# Designing an antibody against a Pseudomonas thioredoxin family protein

The target, a thioredoxin family protein from Pseudomonas: MGVVITEVRDYNEYQQILDEHPLVIAVFTGQGCVACKGVESSFTDIALAYAGRVKSLMLDTAQTPRVQGVSGTPTFVVYRNAQEVDNIKGIVDPDEQNYYLDKLFTHYANGNPAPFTYEPPPPPAPTAPASPAAHPPLPR

The starting antibody Fv, numbered sequentially along each chain: VH: EVQLVESGGGLVQPGGSLRLSCAASGFTFSVYTMNWVRQAPGKGLEWVSWISSSGKYIYYADSVKGRFTISRDNAKNSLSLQMNSLRDEDTAVYYCARSLRGIPVRYMDVWGQGTTVTVSS VL: DIQMTQSPSSVSASVGDRVTITCRASQGIDDFLAWYQQKPGKAPKFLIYAADKLHSGVPSRFSGSGSGTDFTLTISSLQPEDFATYYCLQVFGDELTFGGGTKVEIK

Structure prediction before any mutation:
């Protein structure tokens, strides 16, 4: 929680954060944003895992100065050396949110110069019956 | 072959209830978000509801909030729509539709054939 | 909520014609727009996503363009199987909204 900035009082404070940190990832959310469900917990979890490598902001648009390029929620904005390098207006399945955010953070934390492209995880393979050493009881 | 098959449509009086089902096959149902979309006779398409892959997150169109309940059973590869307090304007063909995976997740790429609901006195 | 205004409501055309259909959003929706084709008695068929990206298996005579509020579907050379009703869909907002449809009819 203390690793993620959740309030910015004015645009100067926002700009100062961008100036002070080589890599910033911000998510903009809003009250009543149905597509934002699960974002707060998922973003917080991933941001904690990348503390020290990524400066993370989770900002409510109703309580934040207007930021260029943010016209809806959720919007993810990535800054490298105070320059926007990505702006993603993604409505991902909330059940994939952790996977999505891990891939987003990994992409930029590893210094990848290309814009992020999300590839969903492959569907799980069908589970085979237990191994011969762990024979199941009668089926069903 | 990816397939969605709706069932449960029929004739019902105003104020009545129906439960629609959608059987999914040919793909891993549990990793796709799902939708209901309806089309009144001679009219355009109207999105009704959306459900996340686990079923934990749900959206409704304002016109059906409080009356319709979307649900899924990933073990049975089925999607359901419980429709209560039905009105004349709910008369439509109801389609089950799968969302394309990725960003955004709500583009609907596979549709069923539809099931007809008629609300009439 | 976001309203989608689709025009024209119908167009009469011949095989080989270039057909253009427009869709206008009541607010900016970036490129979060899809196009669908529907034939009588059939379910809609997915054509285009992200305003200009063809879905797998869609013929190259179909193309989409636009961003923000103004969007266009173009059929470069109309074929007999293309006579149908076309819908746009916005996926930017919390509620999804279809346009009113454009019926492409045989002249």
């Amino acid at each position: 929680m203390g690793v993620v900035i959740t309030e910015v009082r004015d645009y100067n404070e926002y700009q100062q954060i961008l100036d002070e940190h080589p890599l910033v990832i911000a998510v903009f959310t809003g009250q009543g944003c149905v597509a934002c469900k699960g974002v707060e917990s998922s973003f917080t979890d991933i941001a904690l895992a990348y503390a020290g490598r990524v400066k993370s902001l989770m900002l409510d648009t109703a309580q934040t100065p207007r930021v260029q390029g943010v016209s809806g929620t959720p919007t993810f904005v990535v800054y490298r050396n105070a320059q926007e390098v990505d702006n993603i207006k993604g409505i991902v399945d909330p059940d994939e949110q952790n996977y999505y955010l891990d891939k987003l953070f990994t992409h930029y934390a590893n210094g990848n110069p290309a814009p992020f492209t999300y590839e969903p995880p492959p569907p799980p393979a069908p589970t085979a019956p237990a191994s011969p050493a762990a024979h199941p009881p009668l089926p069903r | 072959e990816v397939q969605l098959v709706e069932s449960g449509g029929g004739l019902v009086q105003p104020g009545g209830s129906l439960r629609l089902s959608c059987a999914a096959s040919g793909f891993t149902f549990s990793v796709y978000t799902m939708n209901w979309v309806r089309q009144a006779p001679g009219k355009g398409l109207e999105w009704v509801s959306w459900i996340s892959s686990s079923g934990k997150y749900i959206y409704y169109a304002d016109s059906v909030k409080g009356r319709f309940t979307i649900s899924r059973d990933n073990a049975k590869n089925s999607l359901s729509l419980q429709m209560n307090s039905l009105r004349d304007e709910d008369t439509a063909v109801y389609y089950c539709a799968r969302s394309l995976r990725g960003i955004p997740v709500r583009y609907m790429d596979v549709w069923g054939q539809g099931t007809t609901v008629t609300v009439s006195s | 909520d976001i309203q989608m205004t689709q025009s024209p409501s119908s167009v009469s055309a011949s095989v080989g014609d270039r057909v253009t259909i427009t869709c206008r959003a009541s607010q900016g929706i970036d490129d979060f727009l899809a196009w669908y084709q529907q034939k009588p008695g059939k379910a809609p068929k997915f054509l285009i996503y992200a305003a200009d990206k063809l879905h797998s298996g869609v013929p190259s005579r179909f193309s989409g363009s636009g961003s923000g509020t103004d969007f266009t579907l173009t059929i470069s050379s109309l074929q007999p199987e293309d006579f149908a009703t076309y819908y746009c869909l916005q996926v930017f907002g919390d509620e999804l909204t279809f346009g009113g449809g454009t019926k492409v009819e045989i002249k």

All structures and binding effects were predicted from modelled interfaces, and none was measured.

## Candidate 1: light F92W + D94L

Light Phe92 lay against target Gly72, while light Asp94 touched target Val34 and hydrogen-bonded to its backbone. In the model, F92W + D94L appeared to leave the antibody worse at binding, so the starting design was kept. Light Trp92 added contact with target Ser71, and light Leu94 with target Ala35, but the hydrogen bond disappeared. The extra packing may not have repaid that loss.

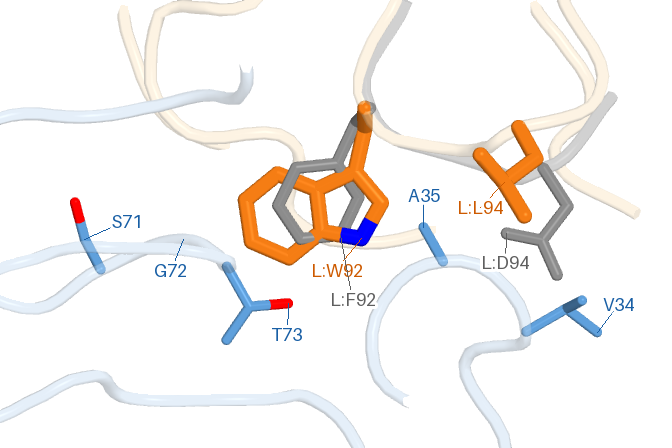
Light F92W + D94L near target Val34, Ala35, Ser71 and Gly72, with the old binder laid onto the new pose, old side chains gray, new ones orange and target residues blue. Dashes in these pictures mark polar contacts in a single prediction; the text counts only contacts that most of the models share.

## Candidate 2: heavy I103Y + light F32D

Heavy Ile103, in CDR-H3, nestled among target Gly90, Val92, Tyr100 and Tyr118, and light Phe32 rested on target Lys89. What the pair produced was much weaker predicted binding. Heavy Tyr103 only grazed target Val92, light Asp32 found no lasting partner, and heavy Val105 and Arg106 lost interactions with target Ile91. Either change could have disrupted the nonpolar packing.

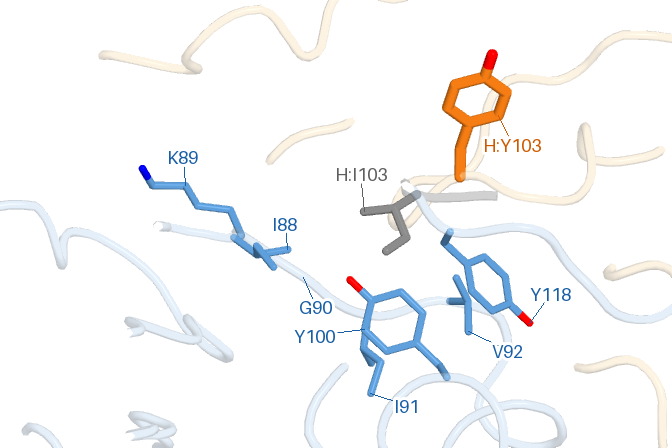
Heavy I103Y near target Gly90, Val92, Tyr100 and Tyr118.

## Candidate 3: heavy S54M + Y57A

In CDR-H2, heavy Ser54 hydrogen-bonded to target Asp95 through backbone and side chain, and heavy Tyr57 covered target Lys37 and Pro94. The prediction classed S54M + Y57A as strongly affinity-reducing. The antibody could not be placed reliably, leaving it unclear whether the lost hydroxyl or the lost ring mattered more.

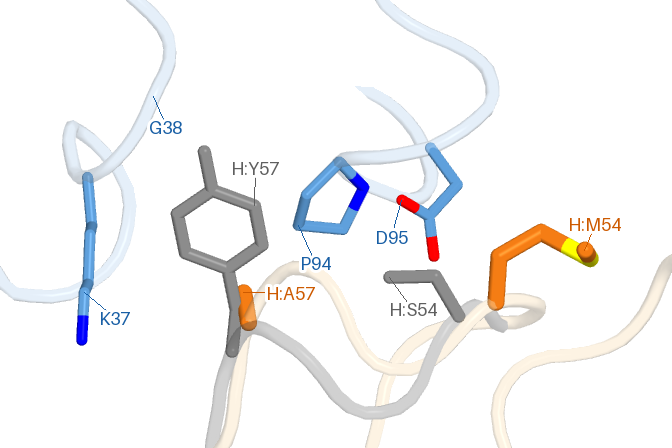
Heavy S54M + Y57A near target Lys37, Pro94 and Asp95.

## Candidate 4: heavy Y59S + I103T

Heavy Tyr59 touched target Val34 and bonded to its backbone, while heavy Ile103 sat by target Val92, Tyr100 and Tyr118. Introducing Y59S + I103T gave a steep decline in predicted binding. No dependable arrangement emerged. Both replacements were smaller and polar, so lost hydrophobic packing at either site was a plausible cause.

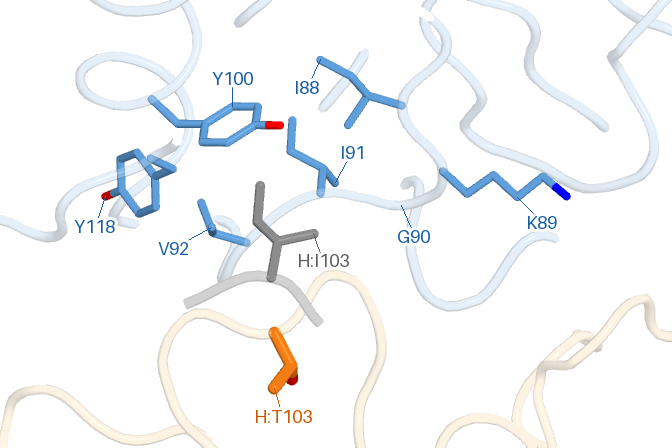
Heavy I103T near target Val92, Tyr100 and Tyr118.

## Candidate 5: heavy Y57L

This change replaced only the heavy Tyr57 ring, which lay over target Lys37 and Pro94. With Y57L in place, the antibody was predicted to fall far short of the best design so far. Its position became uncertain. Hydrophobicity alone seemed insufficient, perhaps because a flat aromatic face suits proline better than a branched chain does.

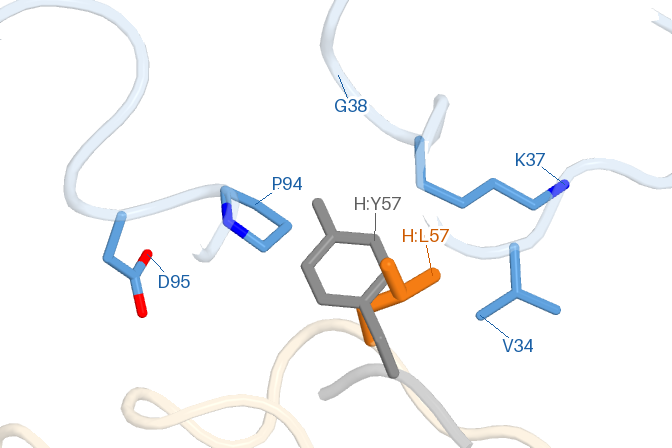
Heavy Y57L near target Lys37, Gly38 and Pro94.

## Candidate 6: heavy S52R

Heavy Ser52 formed a hydrogen bond with target Asp95. With S52R, the modelled hold on the target loosened sharply, and no trustworthy complex formed. Although arginine complements aspartate in charge, it was probably too long for a site that serine already reached.

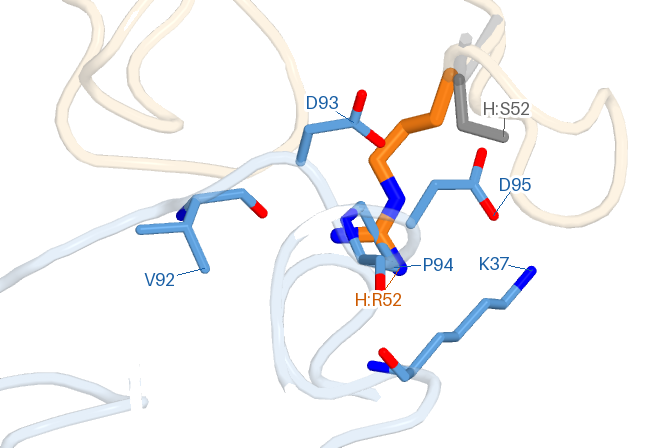
Heavy S52R, laid onto the earlier design's pose, near target Asp93, Pro94 and Asp95.

## Candidate 7: heavy P104W

Heavy Pro104, in CDR-H3, just brushed target Ile91. In the model, P104W appeared to leave the antibody better at binding, and it was carried forward. Heavy Trp104 made no persistent target contact, and heavy Val105 lost its backbone hydrogen bond with target Ile91, so the contacts did not explain the gain. Removing proline's constraint may have let the loop settle differently.

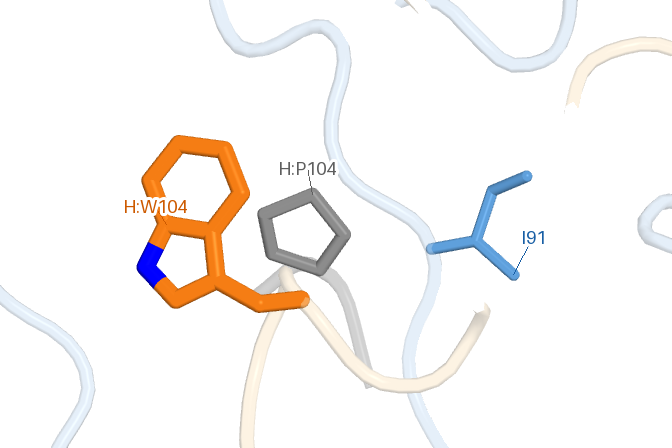
Heavy P104W near target Ile91.

## Candidate 8: heavy G102L

Heavy Gly102 skimmed target Ile91, Val92, Asp93, Tyr118 and Pro120. G102L produced much weaker predicted binding than the best design so far. The leucine met target Tyr118, but neighbouring heavy Arg101 lost its bond to the backbone of target Pro121. The loop probably depended on glycine's small size or flexibility.

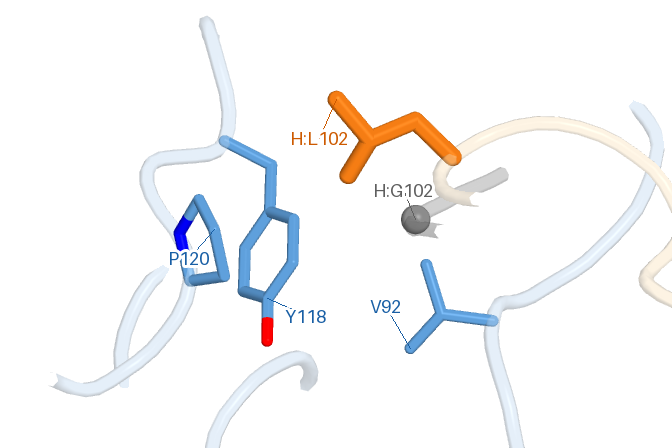
Heavy G102L near target Val92, Tyr118 and Pro120.

## Candidate 9: heavy I103Y

In the best design so far, heavy Ile103 leaned on target Tyr100. Now made alone, I103Y was computed to be strongly affinity-reducing. The model gave no reliable placement, suggesting that a long ring with a polar tip fitted poorly where compact isoleucine had been.

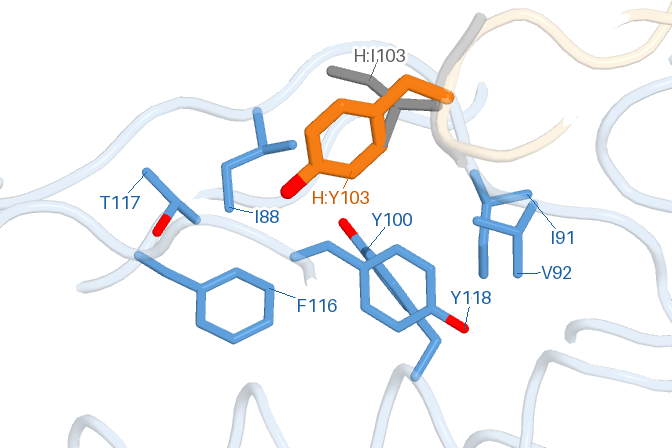
Heavy I103Y near target Val92, Tyr100 and Tyr118.

## Candidate 10: heavy I103V + W104R

Heavy Ile103 contacted target Tyr100, whereas heavy Trp104 had no consistent target partner. Introducing I103V + W104R brought a large decline in predicted binding. The valine still reached target Tyr100, and the arginine grazed target Ile91. Farther away, target Val34 lost its packing with heavy Tyr59 and its hydrogen bond with light Asp94. An altered loop may have disturbed that edge, but neither change was isolated.

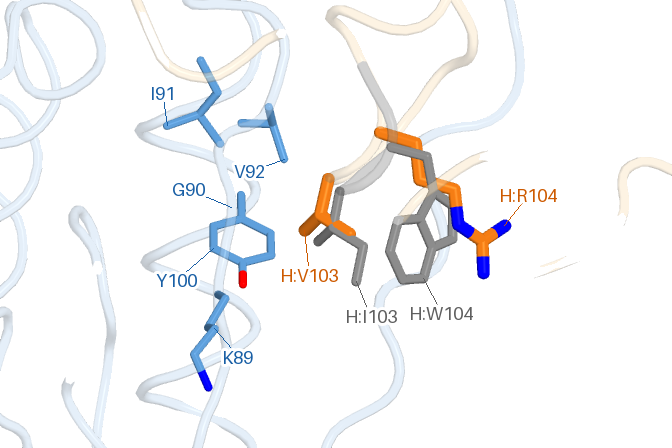
Heavy I103V + W104R near target Ile91, Val92 and Tyr100.

## Candidate 11: heavy Y57V + R101F

Heavy Tyr57 lay against target Pro94 and Asp95. Heavy Arg101 formed a salt bridge with target Glu96, touched target Pro120 and bonded to the backbone of target Pro121. With Y57V + R101F, the antibody was predicted to underperform the best design so far by a wide margin. Its docking was unresolved. Losing the tyrosine ring could have hurt, as could phenylalanine's inability to replace arginine's polar bonds.

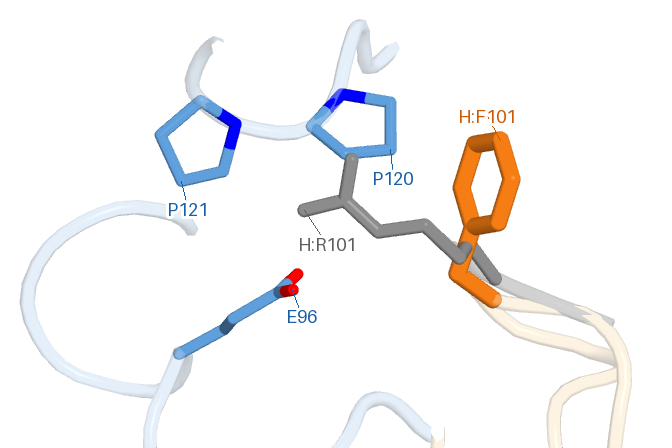
Heavy R101F, laid onto the earlier design's pose, near target Glu96, Pro120 and Pro121.

## Candidate 12: heavy S53K

Heavy Ser53 hydrogen-bonded to target Asp93 and Asp95 through both backbone and hydroxyl. With S53K, the predicted grip loosened greatly. The lysine gained a salt bridge with target Glu96, but the hydroxyl's bonds vanished and the antibody shifted, parting heavy Trp50 from target Pro94 and heavy Val105 from target Val92. The new charge pair apparently could not replace serine's close fit.

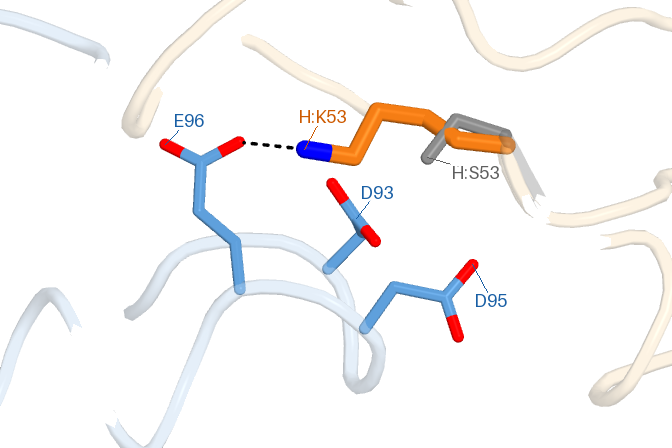
Heavy S53K near target Asp93, Asp95 and Glu96, with the old binder laid onto the new pose.

## Candidate 13: heavy S54L + K56Y

Heavy Ser54 hydrogen-bonded to target Asp95, which heavy Lys56 scarcely reached. In the model, S54L + K56Y appeared to leave the antibody better at binding, and both changes joined P104W in the best design so far.

Both new side chains packed against target Asp95. That aspartate kept its bond to the backbone at heavy position 54 and gained one to heavy Gly55, while losing those to heavy Ser53. Heavy Thr33 also formed a hydrogen bond with target Asp93, and heavy Ser52 met target Pro94. Closer enclosure of this patch may have helped, though neither change could be credited alone.

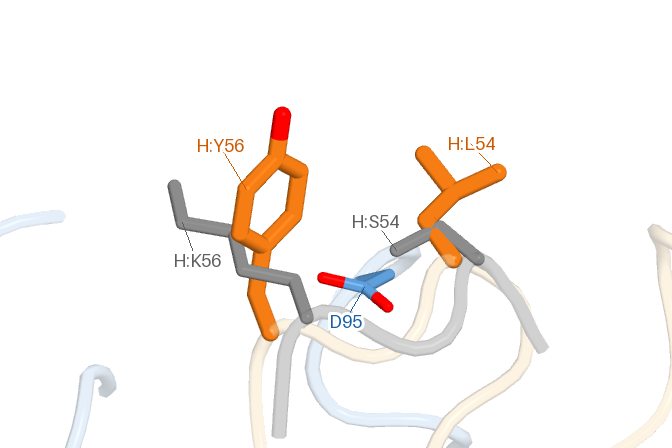
Heavy S54L + K56Y near target Asp95.

## Candidate 14: heavy V105F

Heavy Val105 sat against target Ile91, Val92 and Asp93. What V105F produced was far weaker computed binding. The ring additionally reached target Ala35 and Pro94, yet heavy Arg101 lost its bond to target Pro121, heavy Arg106 left target Ile91, and heavy Ser52 left target Pro94. The added bulk likely displaced other parts of the interface.

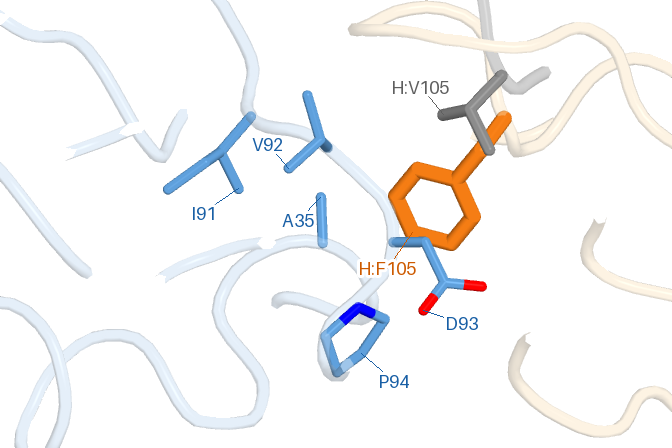
Heavy V105F near target Ala35, Ile91, Val92 and Pro94.

## Candidate 15: heavy R101K + G102D

Heavy Arg101 engaged target Glu96, Pro120 and Pro121, and heavy Gly102 lightly touched a patch that included target Glu96 and Tyr118. The prediction marked R101K + G102D as strongly affinity-reducing, with no well-defined binding geometry. Lysine kept the charge but lacked arginine's forked hydrogen-bonding group, and aspartate may have crowded the loop or repelled target Glu96.

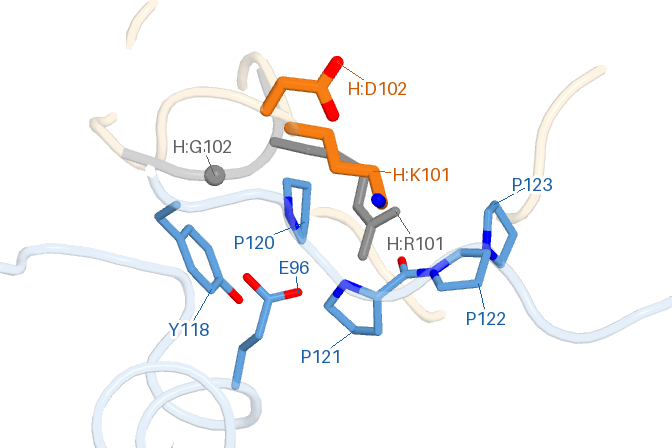
Heavy R101K + G102D, laid onto the earlier design's pose, near target Glu96, Tyr118, Pro120 and Pro121.

## Candidate 16: heavy S53K + R106V

Heavy Ser53 hydrogen-bonded to target Asp93, and heavy Arg106 rested on target Ile91. Introducing S53K + R106V gave a large drop in expected binding. The lysine again paired with target Glu96, while the valine touched target Ala35 instead of Ile91. Heavy Val105 also left target Ile91, and heavy Tyr59 and light Asp94 left target Val34. These losses, with that of serine's hydroxyl, probably outweighed the new contacts.

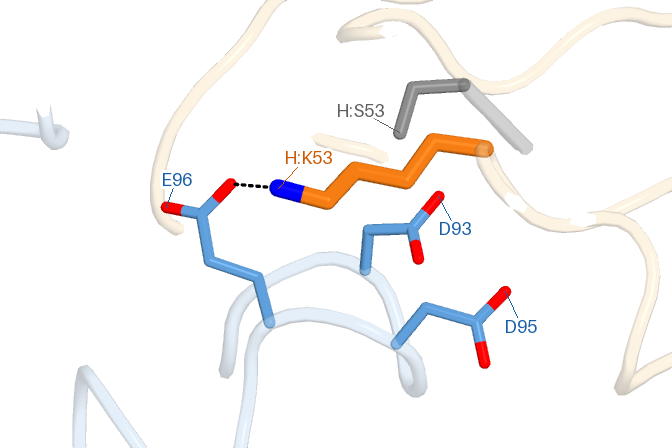
Heavy S53K near target Asp93, Asp95 and Glu96.

## The overall best: heavy S54L + K56Y + P104W

Candidate 13 was the best design overall: VH: EVQLVESGGGLVQPGGSLRLSCAASGFTFSVYTMNWVRQAPGKGLEWVSWISSLGYYIYYADSVKGRFTISRDNAKNSLSLQMNSLRDEDTAVYYCARSLRGIWVRYMDVWGQGTTVTVSS VL: DIQMTQSPSSVSASVGDRVTITCRASQGIDDFLAWYQQKPGKAPKFLIYAADKLHSGVPSRFSGSGSGTDFTLTISSLQPEDFATYYCLQVFGDELTFGGGTKVEIK

It was predicted to bind far better than the starting antibody, with moderate confidence in its modelled interface.

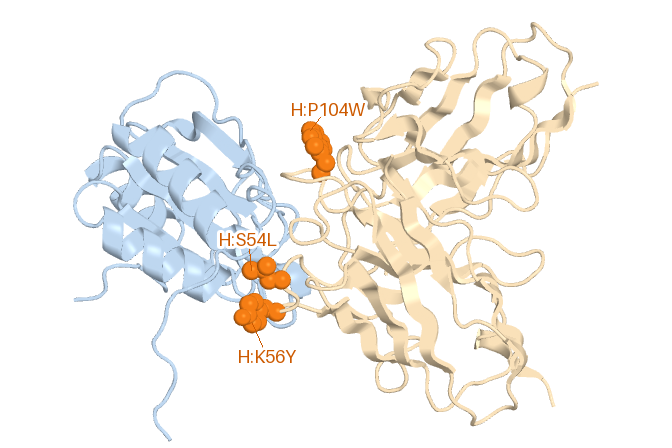
The final complex, with the target pale blue, the binder pale orange and the side chains of heavy S54L + K56Y + P104W as orange spheres.

## What this target wants from a binder

The predictions favored a CDR-H2 fitted closely around target Asp93, Pro94 and Asp95. That meant small hydrogen-bonding serines at heavy 52 and 53, an aromatic ring at heavy 57, and the packing pair of heavy Leu54 and Tyr56.

In CDR-H3, they favored heavy Arg101 spanning target Glu96 and Pro121, glycine at heavy 102, and compact hydrophobic side chains at heavy 103 and 105. Tryptophan was preferred to proline at heavy 104, possibly for loop shape. Evidence for keeping heavy Tyr59 and Arg106 and the light chain contacts was less direct, since these changed only in pairs.

The predictions argued against long positive side chains at heavy 52 or 53, despite the acidic patch opposite, and against added bulk at heavy 102, 103 or 105, even where it brought new contacts.